# A helical minibinder against UPF0102 protein E8A74_23605

The surface this binder covers lies toward the C-terminus of UPF0102 protein E8A74_23605, from Polyangiaceae. It comprises a helix, a loop leading into a strand, and the tail of the chain, with aromatic side chains set among charged ones. The 90-residue binder faces it with its first two helices.

Target sequence: MKRAATRTPVTRPPRPPPASPEVSPSADVRVISPRDARHRAGARAEDAAADHFVRAGCTILGRNVRVGRAEIDLLVRDGVVIVVVEVRTRGPRSYQRALDSIDARKRARLRAAGQRLWTAKFARDERIERMRFDAVAVAFTPEGEPLVEHIKAAF

Starting binder: GDAQVERGLRALSKLLKRRGFSREDQMKLLHLLDVYLARIDAAPPEEKRALAEEGIREMRRLLESMPGVKPEIAEDAAELIERILREMAA

A model of the two together, with the target as the first chain:
């Protein structure tokens, strides 16, 4: 079983419609407008994070999944584990770790969202054994190539 | 090793689903266990045992907070959790 973060540029402690949202009305998917430059940069980071999980053999269940008051950036299936993924963009001069950039209130909201998904759906799915909460930080080289830092079970 | 930890996690998931744990309590236990497994995995070898023992204490405290679970079932879960955490730290 692999749980530890693997990071190319940074080290540490200890770093989101195909979703099956038979969950209550609060699980609706929302798409952030591409007209906002900040939203476009976030979309690029989410694309890189999604590619990271696909290359690792995971299935993307949904993106920007709303559950209650939370919005899950990526919801991913990694074998028997459903993964709630928070994606952050790092600036070129920032060495913030993915874990350091998620405040306690956001972590609590994402855990509550995971609890709702577990209770409403995944606890009864015999293929699914548990959920996990991961953080991904994405930076881009000057050439535009993504650098991905992934911390499993970050929160 | 890793195969033994995975077998333990599967057994624990089945126990929690079949033996009277609410869905909320299932998630709480499995989440906290995953956090400790990740911390143990990332820790220096000399710190792994201490983290496993910390995790065992915290998991037992969490189980004690779950009043709807029969004591013998809670102890079965605790023993399985202890084996998982110690195996990860080995």
């Amino acid at each position: 079983m692999k749980r530890a973060a693997t990071r190319t540029p940074v080290t540490r402690p200890p770093r989101p419609p195909p979703a099956s949202p038979e969950v209550s009305p609060s699980a609706d998917v929302r798409v952030i407008s591409p007209r906002d430059a900040r939203h476009r940069a976030g979309a690029r980071a989410e694309d890189a994070a999604a590619d990271h999980f696909v290359r690792a053999g995971c299935t993307i269940l949904g993106r920007n999944v709303r559950v209650g008051r939370a919005e899950i950036d990526l919801l991913v299936r990694d074998g028997v584990v459903i993964v709630v993924v928070e994606v952050r963009t790092r600036g070129p001069r920032s060495y913030q770790r993915a874990l350091d950039s998620i405040d306690a209130r956001k972590r609590a909201r994402l855990r509550a969202a995971g609890q709702r998904l577990w209770t409403a759906k995944f606890a009864r799915d015999e293929r699914i054994e548990r959920m996990r909460f991961d953080a991904v930080a994405v930076a881009f080289t000057p050439e535009g190539e993504p650098l991905v830092e992934h911390i499993k079970a970050a929160f | 090793g890793d195969a033994q930890v995975e077998r333990g996690l599967r057994a624990l998931s089945k126990l929690l689903k079949r033996r009277g744990f609410s869905r909320e309590d299932q998630m709480k236990l499995l989440h906290l266990l995953d956090v400790y497994l990740a911390r143990i995995d990332a820790a220096p070898p000399e710190e792994k045992r201490a983290l496993a023992e910390e995790g065992i204490r915290e998991m037992r405290r969490l189980l004690e907070s779950m009043p709807g679970v029969k004591p013998e079932i809670a102890e079965d879960a605790a023993e399985l959790i202890e084996r998982i955490l110690r195996e990860m730290a080995a």

All structures and binding effects described here are computed predictions rather than measurements. Each trial makes one or two swaps in the best design so far and is ranked against it.

## The edges of the interface

Trial 1 is A38Q, and predicted affinity falls far below that of the start. The binder's Ala38, on helix 2, only grazes the target's Arg3, Lys152 and Ala153. With glutamine there, the binder cannot be placed reliably. A longer side chain may crowd the target's tail, though there are no new contacts to confirm it.

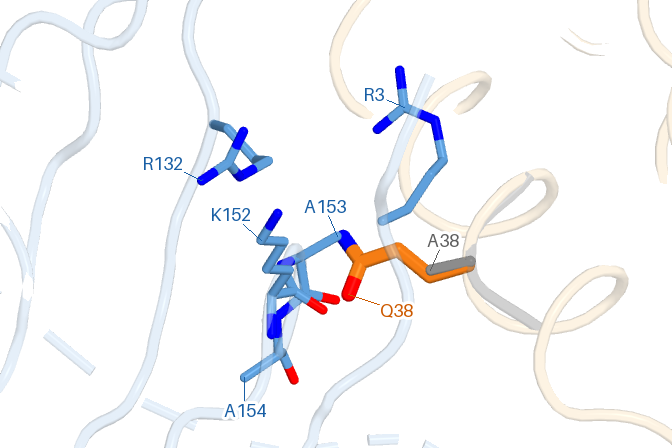
A38Q laid onto the earlier pose, with the old side chain gray, the new one orange, and target residues including Arg3, Lys152 and Ala153 blue. Here and below, any dashes link polar atoms that lie close in one sampled model; the discussion ignores those that don't recur across predictions.

If we introduce R10I in trial 2, we see looser predicted binding. Arg10, on binder helix 1, lies against the target's Glu129 and forms a salt bridge with it. Isoleucine, shorter and uncharged, finds no lasting partner, and the binder's Lys17 also loses its hydrogen bond to the target backbone at Ala123. Those lost polar contacts probably explain the decline.

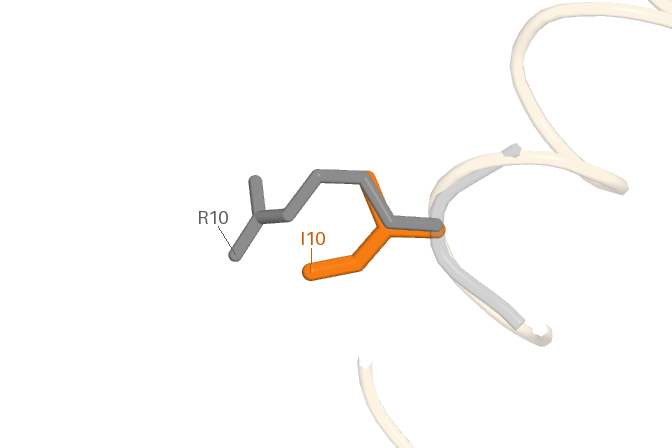
R10I, with the old binder laid onto the new pose and no target residue near enough to draw.

The bottom line on E6D, trial 3, is improved predicted binding. Glu6 on binder helix 1 only brushes the target's Arg130, and aspartate, which carries the same charge on a shorter arm, makes no steady contact. The contacts do not explain the gain. Asp6 is carried forward.

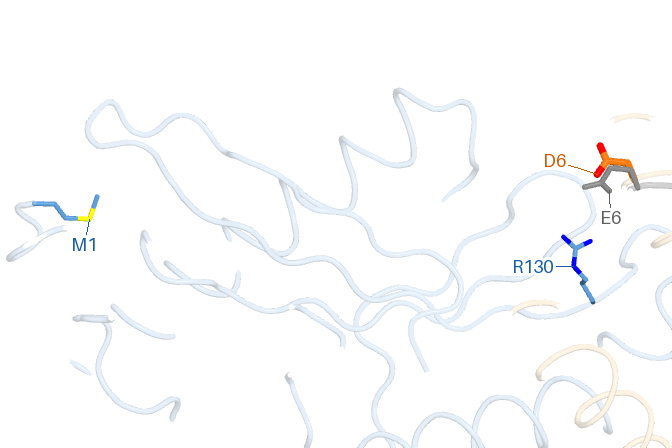
E6D, with the target's Met1 and Arg130.

## The middle of helix 2 and the aromatic patch

Relative to the best design so far, Q26N/H31K in trial 4 is predicted to bind far worse. The binder's Gln26 hydrogen-bonds to the target's Trp118, while its His31 rests against target Arg111, Phe133 and Phe155 and bonds to the Phe155 backbone. The variant has no dependable pose. Asparagine may fall short of the tryptophan, and lysine may be repelled by Arg111, but the effects cannot be separated.

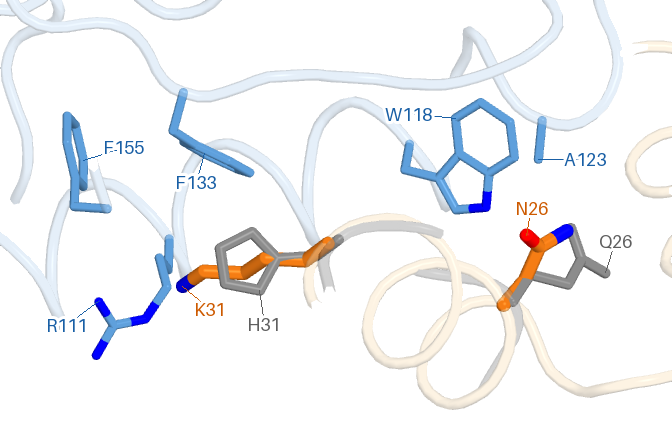
Q26N/H31K laid onto the earlier pose, with target residues including Arg111, Trp118, Phe133 and Phe155.

After L30K, in trial 5, the binder is expected to hold the target far more loosely. Its Leu30 lies against the target's Arg130, whose hydrocarbon stem can offer a nonpolar surface. With lysine, no convincing complex emerges, plausibly because a positive charge now sits beside another.

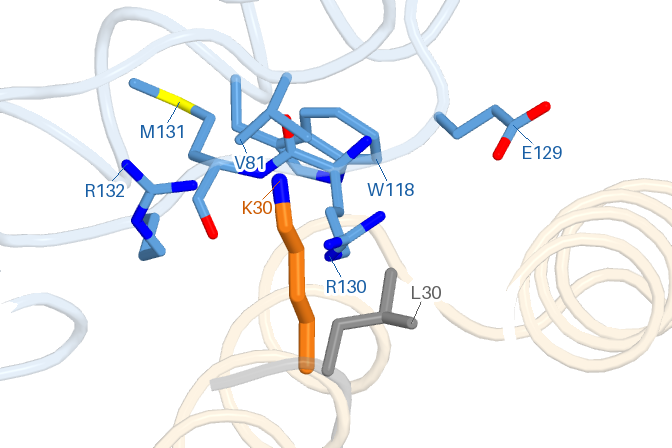
L30K laid onto the earlier pose, with target residues including Trp118, Arg130 and Arg132.

For trial 6, S13R/M27L, predicted affinity declines steeply. The binder's Ser13, on helix 1, touches the target's Glu129 and hydrogen-bonds to its backbone. Its Met27, on helix 2, nestles among target Gly114, Gln115, Trp118, Met131 and Phe133. The variant's placement is uncertain. Arginine may be too bulky for the serine's spot, or branched leucine may fit the pocket poorly.

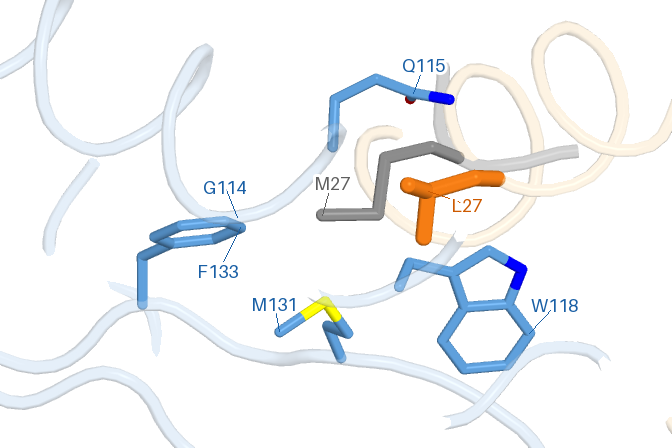
M27L, with the target's Gly114, Gln115, Trp118, Met131 and Phe133.

If we make M27S alone, in trial 7, modelled binding is far looser. Methionine's contacts in that pocket give way to a complex with no trustworthy arrangement. This swap isolates position 27, and suggests that a small polar group cannot cover the nonpolar surface around the target's Trp118 and Phe133.

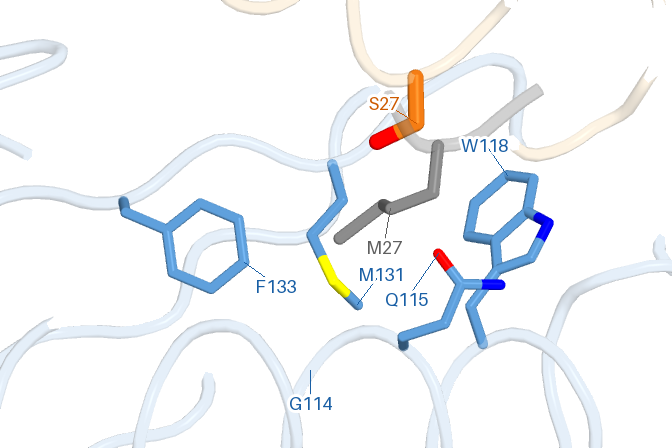
M27S, with target residues including Trp118, Met131 and Phe133.

Trial 8, H31Q, comes down to better predicted binding. Glutamine keeps histidine's contact with the target's Phe133 and its hydrogen bond to the Phe155 backbone, but gives up the packing against Arg111 and Phe155. The binder's Asp34 also gains contact with target Arg132. A flexible, neutral amide may make the same hydrogen bond while letting the helix settle more comfortably. The best design so far now carries E6D/H31Q.

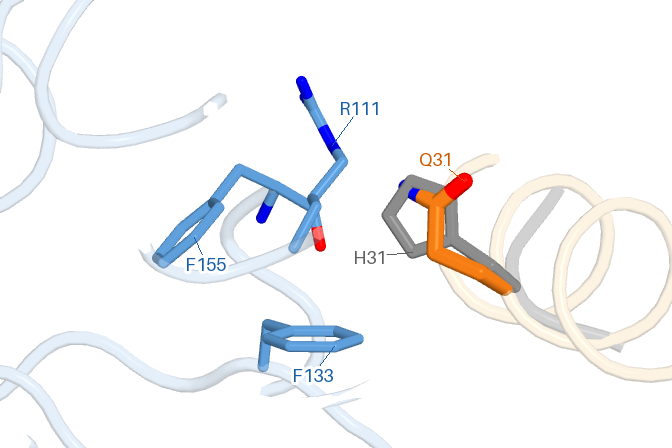
H31Q, with the target's Arg111, Phe133 and Phe155.

## Along the length of helix 2

Against that design, R23H/A38L in trial 9 is predicted to bind far worse. The binder's Arg23 uses its backbone to hydrogen-bond to target Gln115 and Trp118, and also bonds to the Thr119 backbone. Histidine lies against the target's Trp118, Thr119 and Ala123 but makes none of these bonds. Farther along the binder helix, Leu38 presses on target Lys152, which alanine only grazed.

Elsewhere, the binder's Lys17 and Gln31 lose their hydrogen bonds to the target backbone, and its Glu24 leaves target Gln115. The new packing seems a poor exchange for these losses, though neither swap can be blamed alone.

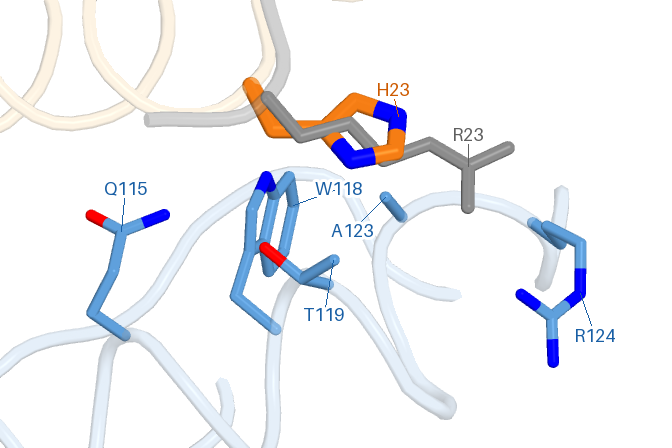
R23H, with the target's Gln115, Trp118, Thr119, Ala123 and Arg124.

After Q26E/L30I, in trial 10, the predicted grip is much weaker. Beforehand, the binder's Gln26 touches and hydrogen-bonds to target Trp118, and its Leu30 meets target Arg130. Afterward, no reliable pose is found. Both swaps preserve size, but glutamate adds a charge and isoleucine moves a branch toward the backbone, and either could disturb a close fit.

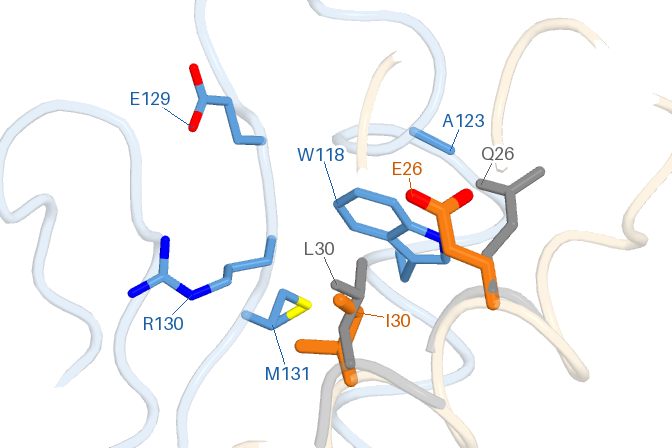
Q26E/L30I laid onto the earlier pose, with target residues including Trp118 and Arg130.

Trial 11, Q31L/A38L, brings a large decline in computed affinity. The binder no longer docks convincingly. Leucine at 31 might still meet the target's Phe133, but its side chain cannot replace glutamine's hydrogen bond to the Phe155 backbone. Leu38 may contribute too, since every variant that enlarges the binder's Ala38 fares badly.

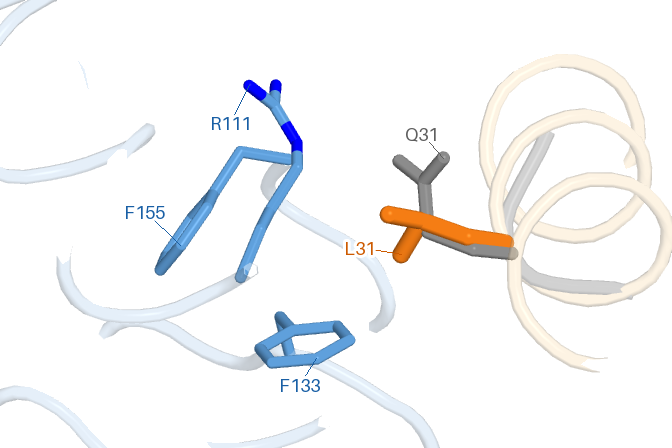
Q31L laid onto the earlier pose, with the target's Arg111, Phe133 and Phe155.

If we introduce Q31F/L37A in trial 12, we again see far looser predicted binding. The pose is unresolved, but phenylalanine also lacks a polar group with which to bond to the target's Phe155 backbone. The binder's Leu37 has no persistent target contact, although trimming it could affect the binder's own packing, so the cause remains open.

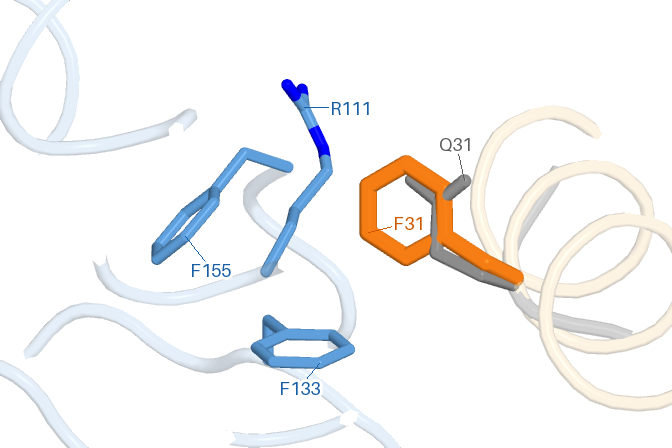
Q31F laid onto the earlier pose, with the target's Arg111, Phe133 and Phe155.

## The Trp118 pocket and the neighbouring strand

The verdict on M27V, trial 13, is much poorer predicted binding. Methionine reaches the target's Gly114, Gln115, Trp118 and Phe133, whereas valine meets only Trp118 and Arg130, and the pose shifts. The binder's Arg10 loses target Glu129, its Ser13 bonds to that residue's side chain instead of its backbone, and its Lys17 takes up the salt bridge. Binder Arg23 gains a bond to the target backbone at Phe122. These new contacts apparently cannot compensate for a side chain too short to fill the pocket.

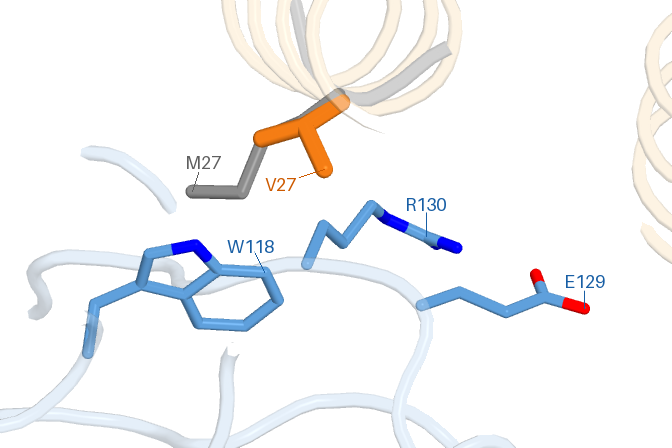
M27V, with the old binder laid onto the new pose and the target's Trp118, Glu129 and Arg130.

Relative to the best design so far, D6Y/L30Q in trial 14 is expected to bind far worse. The binder's Asp6 has no steady partner at this stage, while its Leu30 leans on target Arg130. The variant yields no credible pose. Losing leucine's nonpolar shape would fit the other trials at position 30, though the bulky tyrosine may share the blame.

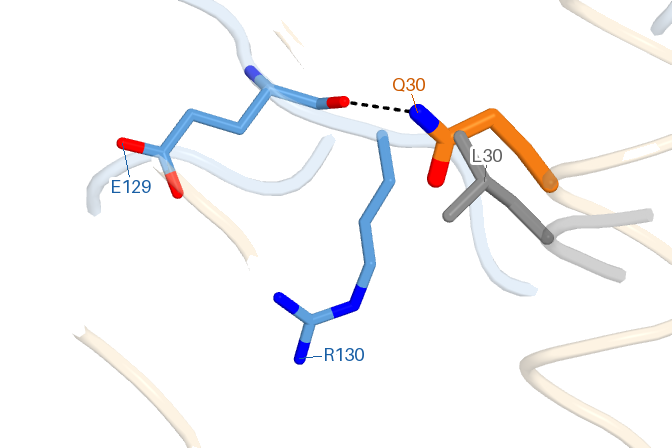
L30Q, with the target's Glu129 and Arg130.

After M27F/D34E, in trial 15, the binder is predicted to hold on more tightly. Its Phe27 retains methionine's contacts with target Gln115, Trp118 and Phe133, and trades Gly114 for Met131. Its Glu34 keeps aspartate's salt bridge to target Arg130, adds one to Arg132 and touches Ala153. A ring suits an aromatic pocket, and a longer acid can plausibly span both arginines, so either swap may contribute.

The pose also shifts. On binder helix 1, Asp2 pairs with target Lys152, Asp6 pairs with target Arg130, and Leu9 settles against that same arginine. The binder's Arg10 and Ser13 lose their packing against target Glu129, and the serine loses its bond to that backbone. Both swaps are carried forward.

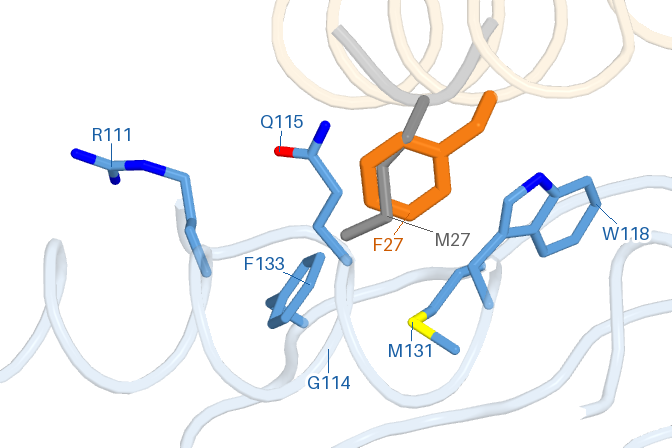
M27F, with target residues including Gln115, Trp118, Met131 and Phe133.

With E34Y, trial 16, predicted affinity drops sharply from this new best. Glutamate's salt bridges to the target's Arg130 and Arg132 are unavailable to a neutral tyrosine, and the binder has no well-defined placement. Lost charge, added bulk or both are the likely cause.

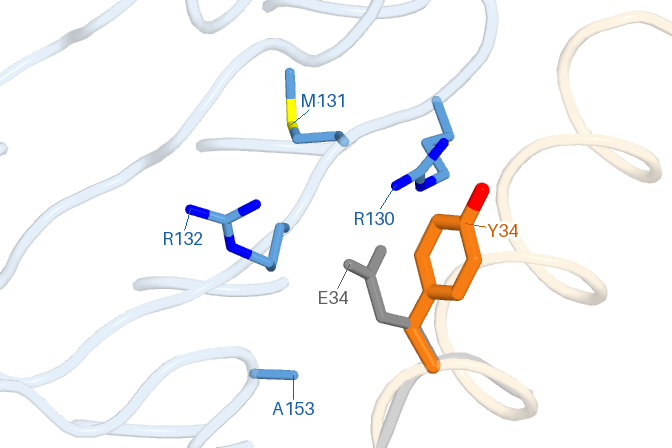
E34Y laid onto the earlier pose, with the target's Arg130, Met131, Arg132 and Ala153.

If we make S22T/E34D in trial 17, we see looser modelled binding. Binder position 22 lies in a loop and has no stable target contact as either residue. The binder's Asp34 keeps target Arg130 but loses Arg132 and Ala153. As the pose shifts, the binder's Arg10 and Ser13 return to target Glu129, while its Asp2, Asp6 and Leu9 lose their recent contacts. Since Phe27 is still present, the acid's length probably matters, although an effect of Thr22 is not excluded.

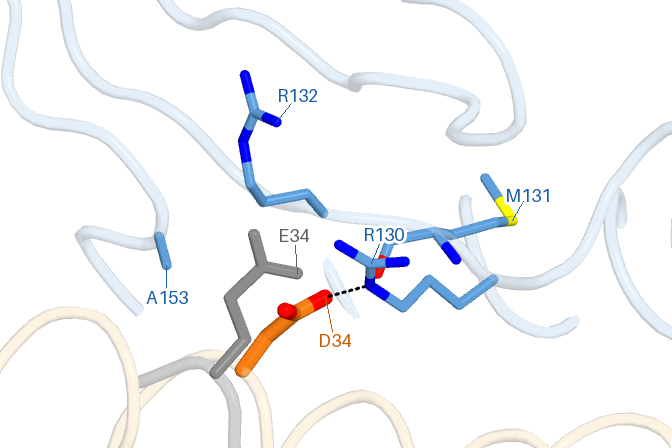
E34D, with the target's Arg130, Met131, Arg132 and Ala153.

## The interface as a whole

The best design overall comes from trial 15 and carries E6D/M27F/H31Q/D34E. It is predicted to bind far better than the start, with a confidently modelled interface.

Final binder: GDAQVDRGLRALSKLLKRRGFSREDQFKLLQLLEVYLARIDAAPPEEKRALAEEGIREMRRLLESMPGVKPEIAEDAAELIERILREMAA

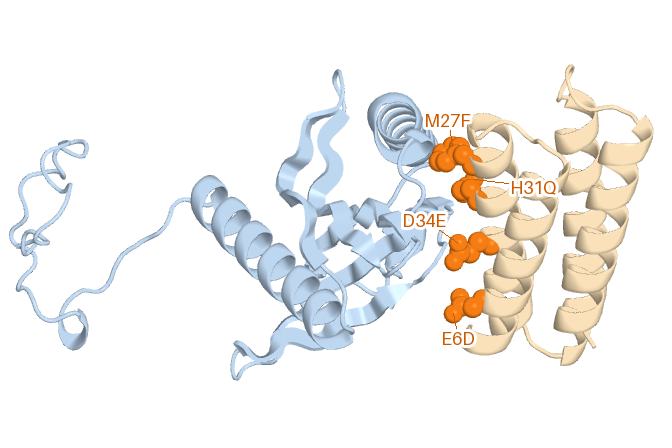
The whole final complex, with the target pale blue, the binder pale orange and the side chains that differ from the start as orange spheres.

The predictions favor an interface built around binder helix 2. Position 27 wants a large nonpolar side chain, methionine or the final phenylalanine, against the target's Trp118 and Phe133. Leucine suits position 30, and a neutral hydrogen-bonding residue, preferably glutamine, suits 31. Position 34 wants an acid, with glutamate reaching both target Arg130 and Arg132.

Around that core, the binder's Arg23 bonds to the target backbone at Ala123, Asp125 and Ile128, its Glu24 bonds to target Thr119, and its Val35 covers target Ala153 and Phe155. Helix 1 supplies complementary charges, with Asp2, Asp6 and Lys17 meeting the target's Lys152, Arg130 and Glu129, respectively.

The predictions disfavor small residues at binder position 27, lysine at 30, tyrosine at 34 and glutamine in place of the small Ala38. Less certainly, because the evidence comes from paired swaps, they also argue against replacing the binder's Arg23 or Gln26, or putting a nonpolar or positively charged side chain at 31.